# Antibody side chains against a YgiT-type zinc finger protein

The target is a bacterial YgiT-type zinc finger domain-containing protein.

Target sequence: MKPTDPASCPLCGGRQESGTTTFTAELGFGVVVIRNVPARICQQCGEAWIDDAVAEALERRVNDARVQRQQVAVFAM

Starting antibody Fv, numbered sequentially along each chain: VH: EVQLQESGAELMKPGASVKISCKATGYTEKYFNMEWIKQRPGHSLEWIGEILTAFGEIYYNEKVKGKVTFTADASSNTAYMQLSSLTSEDSAVYYCARLERRHGYWGQGTTLTVSS VL: DIELTQSPATLSVTPGDSVSLSCRASQSIDNNLHWYQQKSHESPRLLIKYADQSLSGIPSRFSGSGSGTDFTLSINSVETEDFGVYFCQQRSISSGTFGGGTKLDIK

A model of the two together, with the target as the first chain:
Amino acid sequence: MKPTDPASCPLCGGRQESGTTTFTAELGFGVVVIRNVPARICQQCGEAWIDDAVAEALERRVNDARVQRQQVAVFAM
Amino acid sequence: EVQLQESGAELMKPGASVKISCKATGYTEKYFNMEWIKQRPGHSLEWIGEILTAFGEIYYNEKVKGKVTFTADASSNTAYMQLSSLTSEDSAVYYCARLERRHGYWGQGTTLTVSS
Amino acid sequence: DIELTQSPATLSVTPGDSVSLSCRASQSIDNNLHWYQQKSHESPRLLIKYADQSLSGIPSRFSGSGSGTDFTLSINSVETEDFGVYFCQQRSISSGTFGGGTKLDIK
């Protein structure tokens, strides 16, 4: 990533800062909670935005929990 | 559009080390994932491992532990794979791949030949 | 470790035939199975993800099905450009097992 100003929030145009968020996924038979997910946090509206690479890694962790049929899974990044 | 360009073919002697690079162009996000895949002639694809820069995590296939080292340079959008103590079993095409939710991007492959 | 067994090893067909390629997992992987095509001297191409989800730009004659341990890639009316090797893959955060491949040859 080039060293530029933080990207504006796609929703409200506010300034974004690096931070973390908690991601949850519903499996039907269970739930997955993934803490400390790297994100850009809008300082105006509070929305969390994540890179595609982060989203891909979350999807794989969710799918691993689904394959193992975990009823409750909590991960920390 | 994301494109992956690998470094050129390598001819190496047994016992040497080699470092293969994979440069991503068209990529604008802070974090990236890069998988590495080996294919010997006439064989299936073998997963070597992956680097996940967002999480500071590196995963290696247990079968290559100790032979392979992954690194990345975020400023140049380049991932590297170093192979050490080369043997004839390391002769293969090595692919870097970025497998996203909607797209799969693959490098063109780097042919490594380890001559006896 | 999860093993993926592809069958048959080689499938010889005439263009226009419809074919099915099999991939069997050694234990249940739900829908976590992906299909690739590799033509001679080319990098693999992702065709299907998560058992049955087609990627953008993949011809509609390719489809996937299955869940659990048994998975199928179907090619309806094979075209000459479809000849090559097909691999299945299981992916997790810490592993990425490939099957041994099925070669699709012209009869």
């Amino acid at each position: 990533m080039k060293p530029t100003d933080p990207a504006s929030c796609p929703l409200c145009g506010g300034r974004q800062e690096s931070g973390t968020t908690t991601f949850t996924a519903e499996l039907g038979f269970g739930v997955v909670v993934i803490r400390n997910v790297p994100a850009r946090i809008c300082q105006q509206c509070g929305e969390a935005w994540i890179d595609d690479a982060v989203a891909e890694a979350l999807e794989r962790r969710v799918n691993d929990a689904r394959v193992q049929r975990q009823q409750v899974a909590v991960f920390a990044m | 559009e994301v494109q992956l360009q690998e470094s050129g073919a390598e001819l190496m002697k047994p016992g040497a080390s080699v470092k293969i690079s994979c440069k991503a162009t068209g990529y604008t996000e802070k974090y990236f994932n890069m998988e590495w895949i080996k294919q010997r002639p006439g064989h299936s694809l073998e997963w070597i491992g992956e680097i996940l820069t967002a999480f500071g995590e590196i995963y290696y296939n247990e079968k290559v532990k100790g032979k392979v080292t992954f690194t990345a340079d975020a400023s140049s959008n380049t991932a590297y794979m170093q192979l050490s103590s080369l043997t004839s079993e390391d002769s293969a095409v090595y692919y870097c791949a970025r497998l996203e939710r909607r797209h799969g991007y693959w490098g063109q492959g780097t042919t490594l030949t380890v001559s006896s | 470790d999860i093993e993926l067994t592809q069958s048959p090893a080689t499938l010889s067909v005439t263009p226009g035939d419809s074919v099915s390629l099999s991939c069997r997992a050694s234990q249940s992987i739900d829908n976590n199975l992906h299909w690739y095509q590799q033509k001679s001297h080319e990098s693999p191409r992702l065709l299907i993800k998560y058992a049955d989800q087609s990627l953008s730009g993949i011809p509609s004659r390719f489809s996937g099905s299955g869940s659990g341990t048994d998975f199928t890639l179907s090619i309806n009316s094979v075209e000459t450009e479809d000849f090559g090797v097909y691999f299945c893959q299981q992916r997790s955060i810490s592993s990425g097992t490939f099957g041994g491949g099925t070669k699709l040859d012209i009869k």

All structures and binding effects here are computed predictions, not experimental findings.

## The loops around target D51 to D64

Here's what heavy L99Y does to this binder: it leaves predicted affinity about unchanged. Leucine and tyrosine alike only graze target E56 from CDR-H3. The starting design remains the reference, the best design so far.

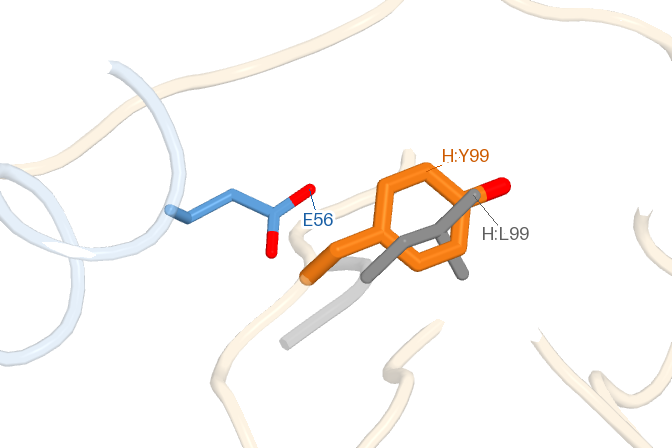
Heavy L99Y near target E56, with the old side chain in gray, the new one in orange and the target in blue. Throughout, dashed lines are the polar contacts of just the one model drawn; the discussion ignores those that don't recur across predictions.

The next step tries heavy E29D/N33Y/R98S; binding drops, per the model. In the reference, heavy E29 and N33 of CDR-H1 hydrogen-bond to the backbone of target D52 and A53, respectively, while heavy R98 just brushes A53. The variant cannot be placed reliably, so no single replacement takes the blame, and none is kept.

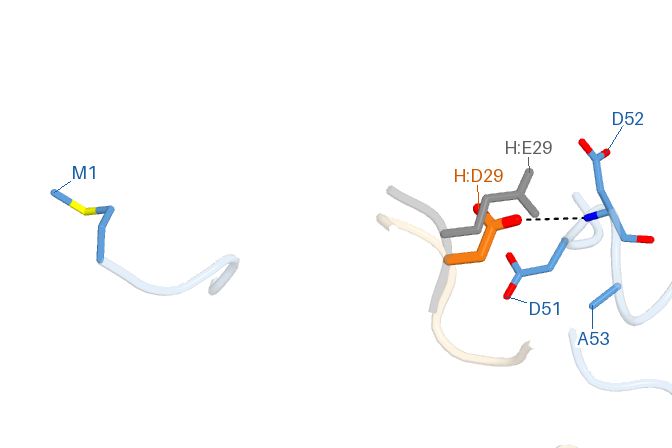
Heavy E29D with target M1, D51, D52 and A53.

The heavy Y31F variant is expected to bind about as well as the reference. Phenylalanine still rests against target P38, but loses tyrosine's packing on target V54 and the backbone hydrogen bond to D51. The hydroxyl appears dispensable, though the reference stays as it is.

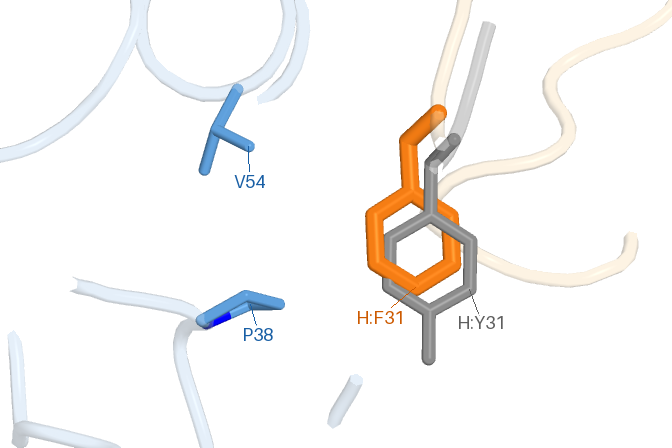
Heavy Y31F with target P38 and V54, the old binder laid onto the new pose.

With heavy L52P and light Y50Q/I93Y in place, predicted binding is weaker. In the reference, light Y50 lies against target E59 and N63, light I93 against target R60 and R61, and heavy L52 skims R60. Proline might distort CDR-H2, or tyrosine might crowd the target helix, but there is no dependable pose to check. The set is dropped.

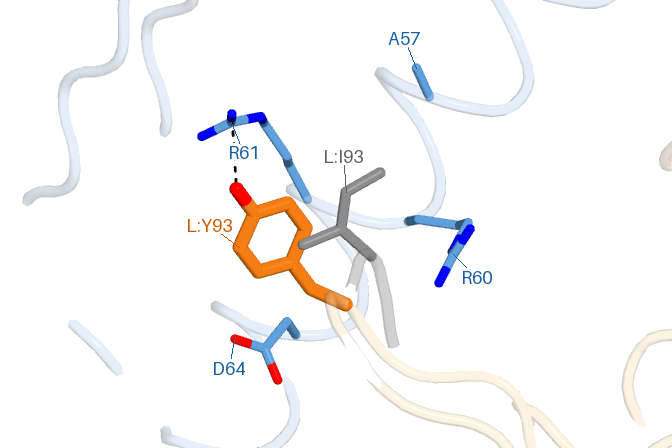
Light I93Y with target A57, R60, R61 and D64.

If you make heavy E29N/R101I and light Y50H, modelled binding stays put. Heavy N29 removes a negative charge beside target D51 and D52 but gives up the bond to the D52 backbone. Heavy I101 trades a salt bridge with target E59 for packing on A55, and light H50 preserves the hydrogen bond to target N63. Gains and losses may cancel, and the reference stands.

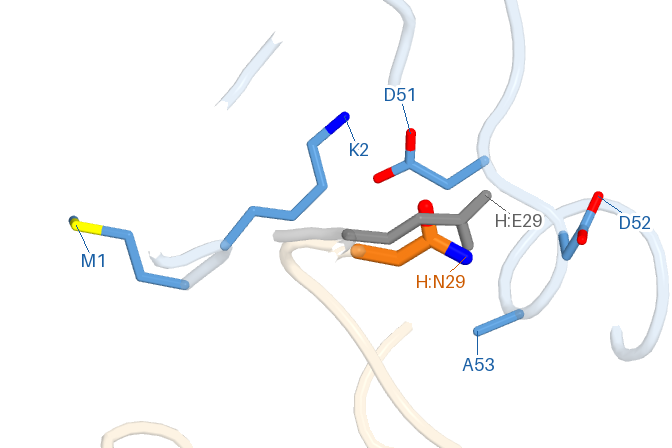
Heavy E29N with target K2, D51, D52 and A53.

## CDR-H1 and the CDR3 loops

If heavy K30E/R102S is introduced, binding is predicted to improve. Heavy E30 keeps the backbone hydrogen bond to target D51 and adds packing and a backbone bond to target K2. Glutamate plausibly suits that lysine better than another lysine does. Heavy position 102 has no lasting target contact before or after, but its share cannot be separated out. Both replacements enter the reference.

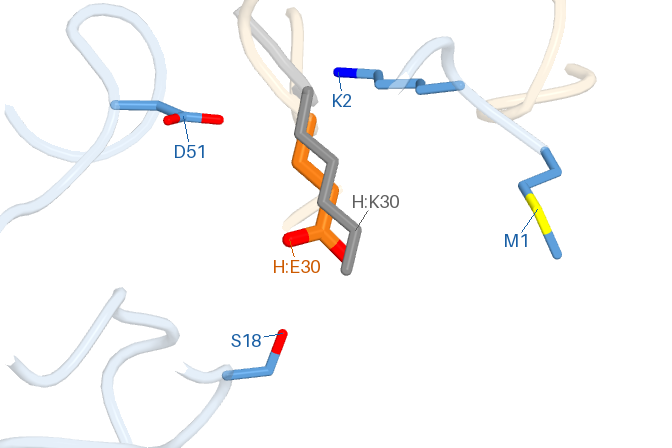
Heavy K30E with target M1, K2, S18 and D51.

Here's what heavy Y31S with light S92T does: it lowers predicted affinity. Heavy S31 hydrogen-bonds to target D51 but no longer covers P38 and V54. Light T92 gains a backbone bond to target R60, while light I93 loses its own to target D64. Since phenylalanine is tolerated at heavy 31, the missing ring is a reasonable suspect. Neither replacement is kept.

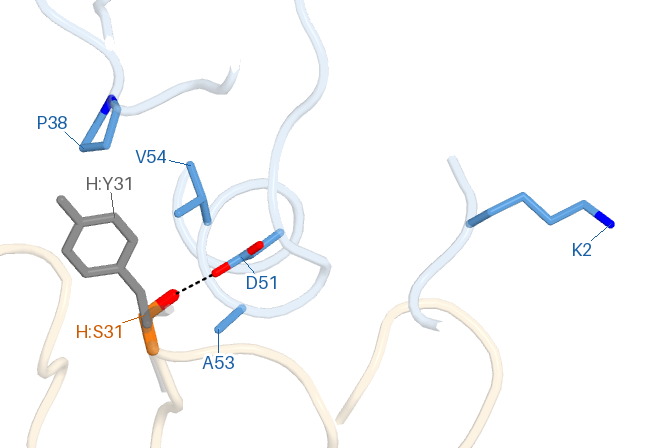
Heavy Y31S with target P38, D51, A53 and V54.

Next comes light R91S; binding falls, per the model. This CDR-L3 arginine forms a salt bridge with target E56 and leans on R60 despite their shared charge. Serine makes no lasting contact, and light I93 loses some packing too. Heavy R98 and H103 pick up target E56, apparently without making up the loss, so the arginine stays.

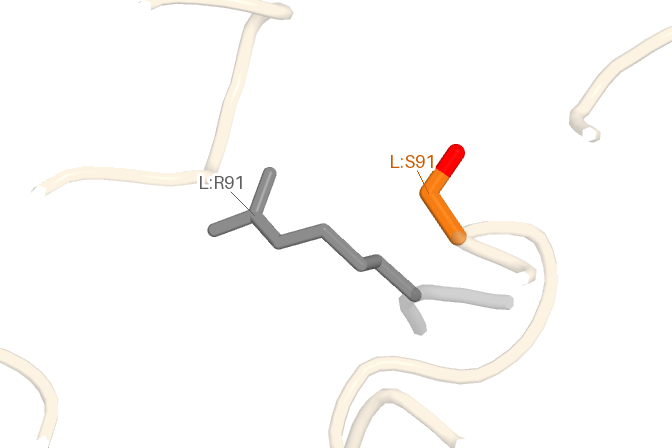
Light R91S, with the old binder laid onto the new pose.

The heavy E100D variant is predicted to bind more tightly than the reference. The shorter CDR-H3 acid still sits near the negative charge of target D52, but now packs against it. Elsewhere, heavy R101 settles against target E59, light D30 forms a salt bridge with target R66, and light Y50 hydrogen-bonds to target E56. With charge unchanged, better fit is the likely explanation. The replacement is carried forward.

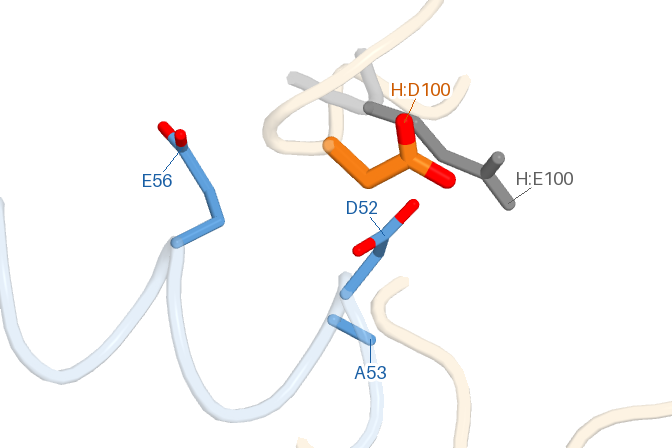
Heavy E100D with target D52, A53 and E56.

## CDR-L1 and CDR-H2

With light S28V in place, predicted binding is about the same as for the reference. Either side chain only grazes target V67, so the extra hydrophobic surface seems to find little use. Serine stays.

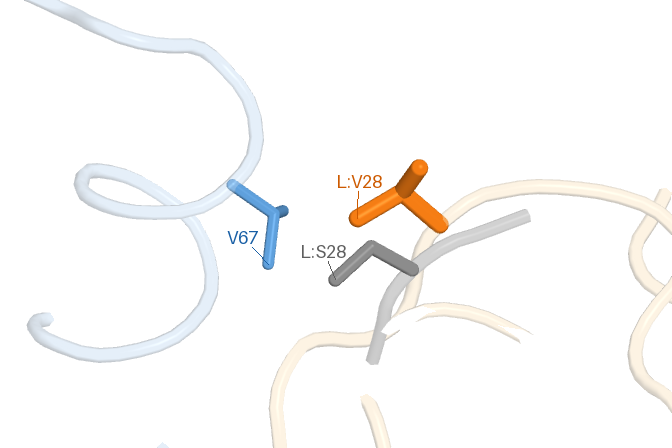
Light S28V with target V67.

If you make heavy A54G, computed binding goes up. This CDR-H2 position scarcely reaches target P38 and V54 either way, but heavy F55 now also meets target L58, and heavy Y59 hydrogen-bonds to target R61. Light Y50 loses its bond to target E56. Glycine may give the loop room or flexibility to seat its aromatic residues, and it joins the reference.

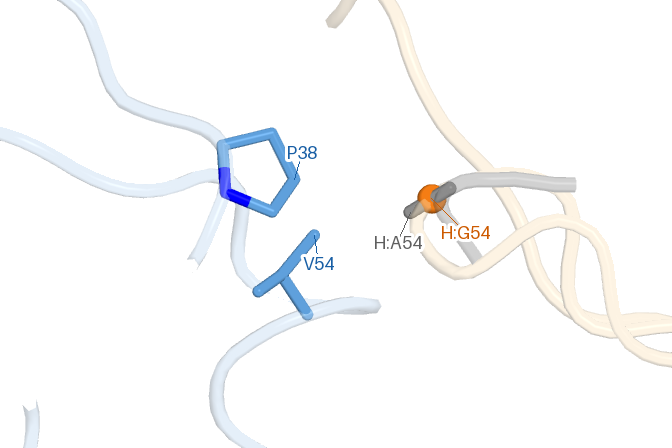
Heavy A54G with target P38 and V54.

If heavy G104N and light D30M/N31K are introduced, binding is expected to improve. Light M30 exchanges the salt bridge with target R66 for packing on R66 and V67, a surface that may suit a flexible, nonpolar side chain. Heavy N104 and light K31 hold no stable target contact. Meanwhile, light N32 gains a hydrogen bond to target N63, and heavy F55 reaches target V37. The replacements share the credit and all go forward.

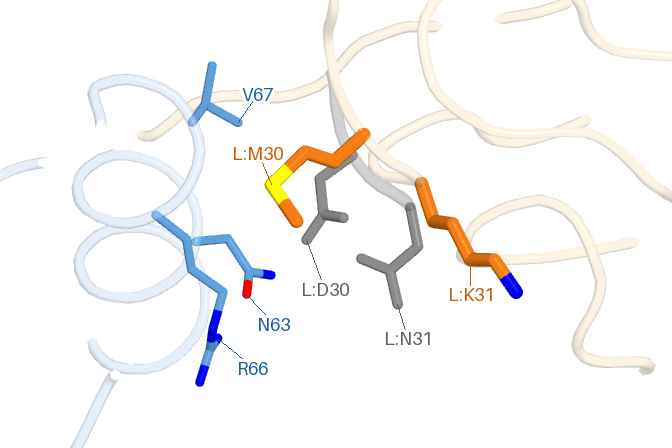
Light D30M/N31K with target N63, R66 and V67.

## Along the target helix, from A53 to V67

Here's what light I93Q does: it lowers predicted affinity. Isoleucine lies across target A57, R60 and R61, whereas glutamine retains only the R61 packing and the backbone bond to D64. A branched hydrophobe probably fits the alanine and the arginines' carbon stems better than an amide does. Isoleucine stays.

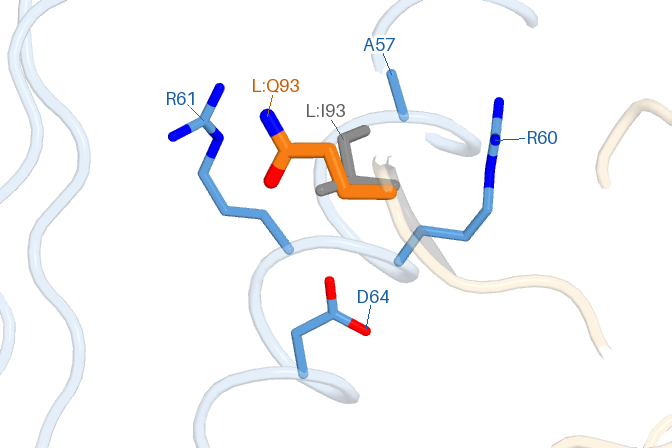
Light I93Q with target A57, R60, R61 and D64.

The next step tries heavy E30R/N33L; binding drops sharply, per the model. Heavy R30 leaves target D51 for P3 and S18. Heavy L33 rests on target E56, and its side chain cannot reproduce asparagine's bond to the A53 backbone. The pose shifts, and heavy E29 loses its hold on target D51 and D52. Either replacement could be responsible, and both are dropped.

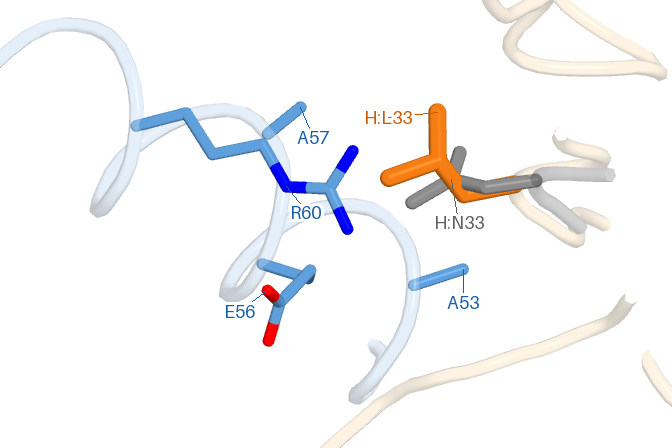
Heavy N33L with target A53, E56, A57 and R60.

The light N32S variant is expected to bind about as well as the reference. Asparagine packs against target N63 and hydrogen-bonds to it, while serine merely brushes N63 and V67. That bond seems to contribute little, and the reference is unchanged.

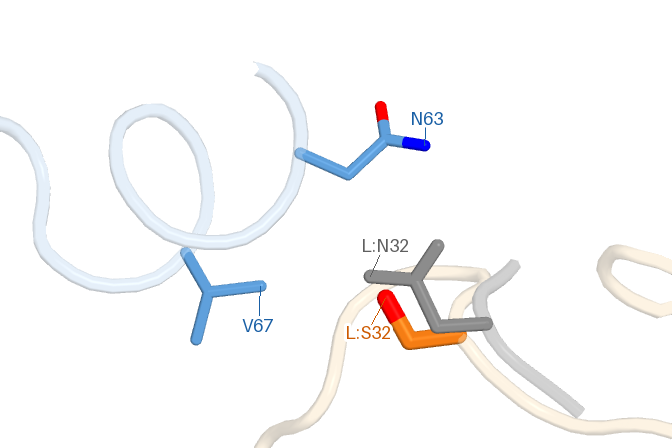
Light N32S with target N63 and V67.

With heavy N33W/R101T in place, predicted binding is far weaker. In the reference, heavy N33 holds target A53, and heavy R101 runs along target D52, A55 and E56 to a salt bridge with E59. The variant has no trustworthy pose and is discarded. Losing the asparagine is the likelier culprit: every set replacing it fares worse, whereas one containing heavy R101I is tolerated.

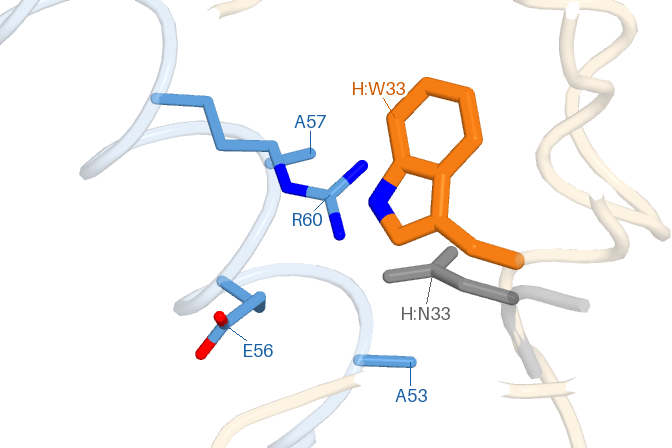
Heavy N33W with target A53, E56, A57 and R60.

## The whole interface

The best design carries heavy K30E/A54G/E100D/R102S/G104N and light D30M/N31K. It is predicted to bind far better than the start, with a confidently modelled interface.

Final sequence: VH: EVQLQESGAELMKPGASVKISCKATGYTEEYFNMEWIKQRPGHSLEWIGEILTGFGEIYYNEKVKGKVTFTADASSNTAYMQLSSLTSEDSAVYYCARLDRSHNYWGQGTTLTVSS VL: DIELTQSPATLSVTPGDSVSLSCRASQSIMKNLHWYQQKSHESPRLLIKYADQSLSGIPSRFSGSGSGTDFTLSINSVETEDFGVYFCQQRSISSGTFGGGTKLDIK

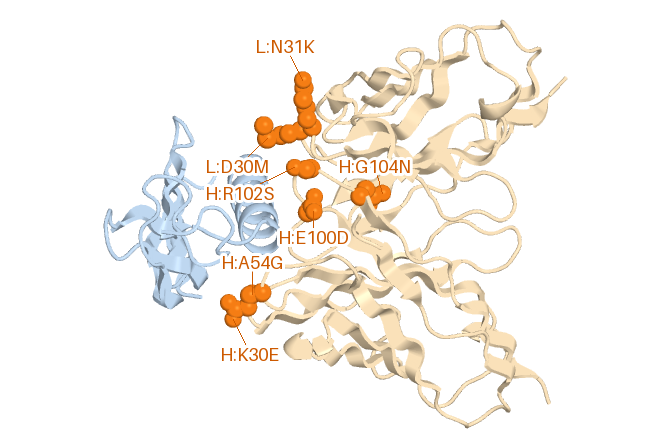
The final complex, with the target in pale blue, the binder in pale orange and side chains that differ from the start as orange spheres.

Near the start of the target helix, the predictions favor backbone hydrogen bonding from CDR-H1, with glutamate at heavy 30 and a small, polar asparagine at heavy 33, though neither is tested alone. Beside target D52, they prefer aspartate to glutamate at heavy 100. Over target P38 and V54, the favored design has aromatic rings at heavy 31 and 55, with glycine at heavy 54.

Farther along the helix, the predictions favor arginine at light 91 for target E56, a hydrophobic isoleucine at light 93, and possibly methionine at light 30. Heavy E50 and E57 pair with target R60 and R61, though no step probes them. The changes to avoid are a bulky or nonpolar residue at heavy 33, serine at light 91, glutamine at light 93 and, probably, loss of the ring at heavy 31.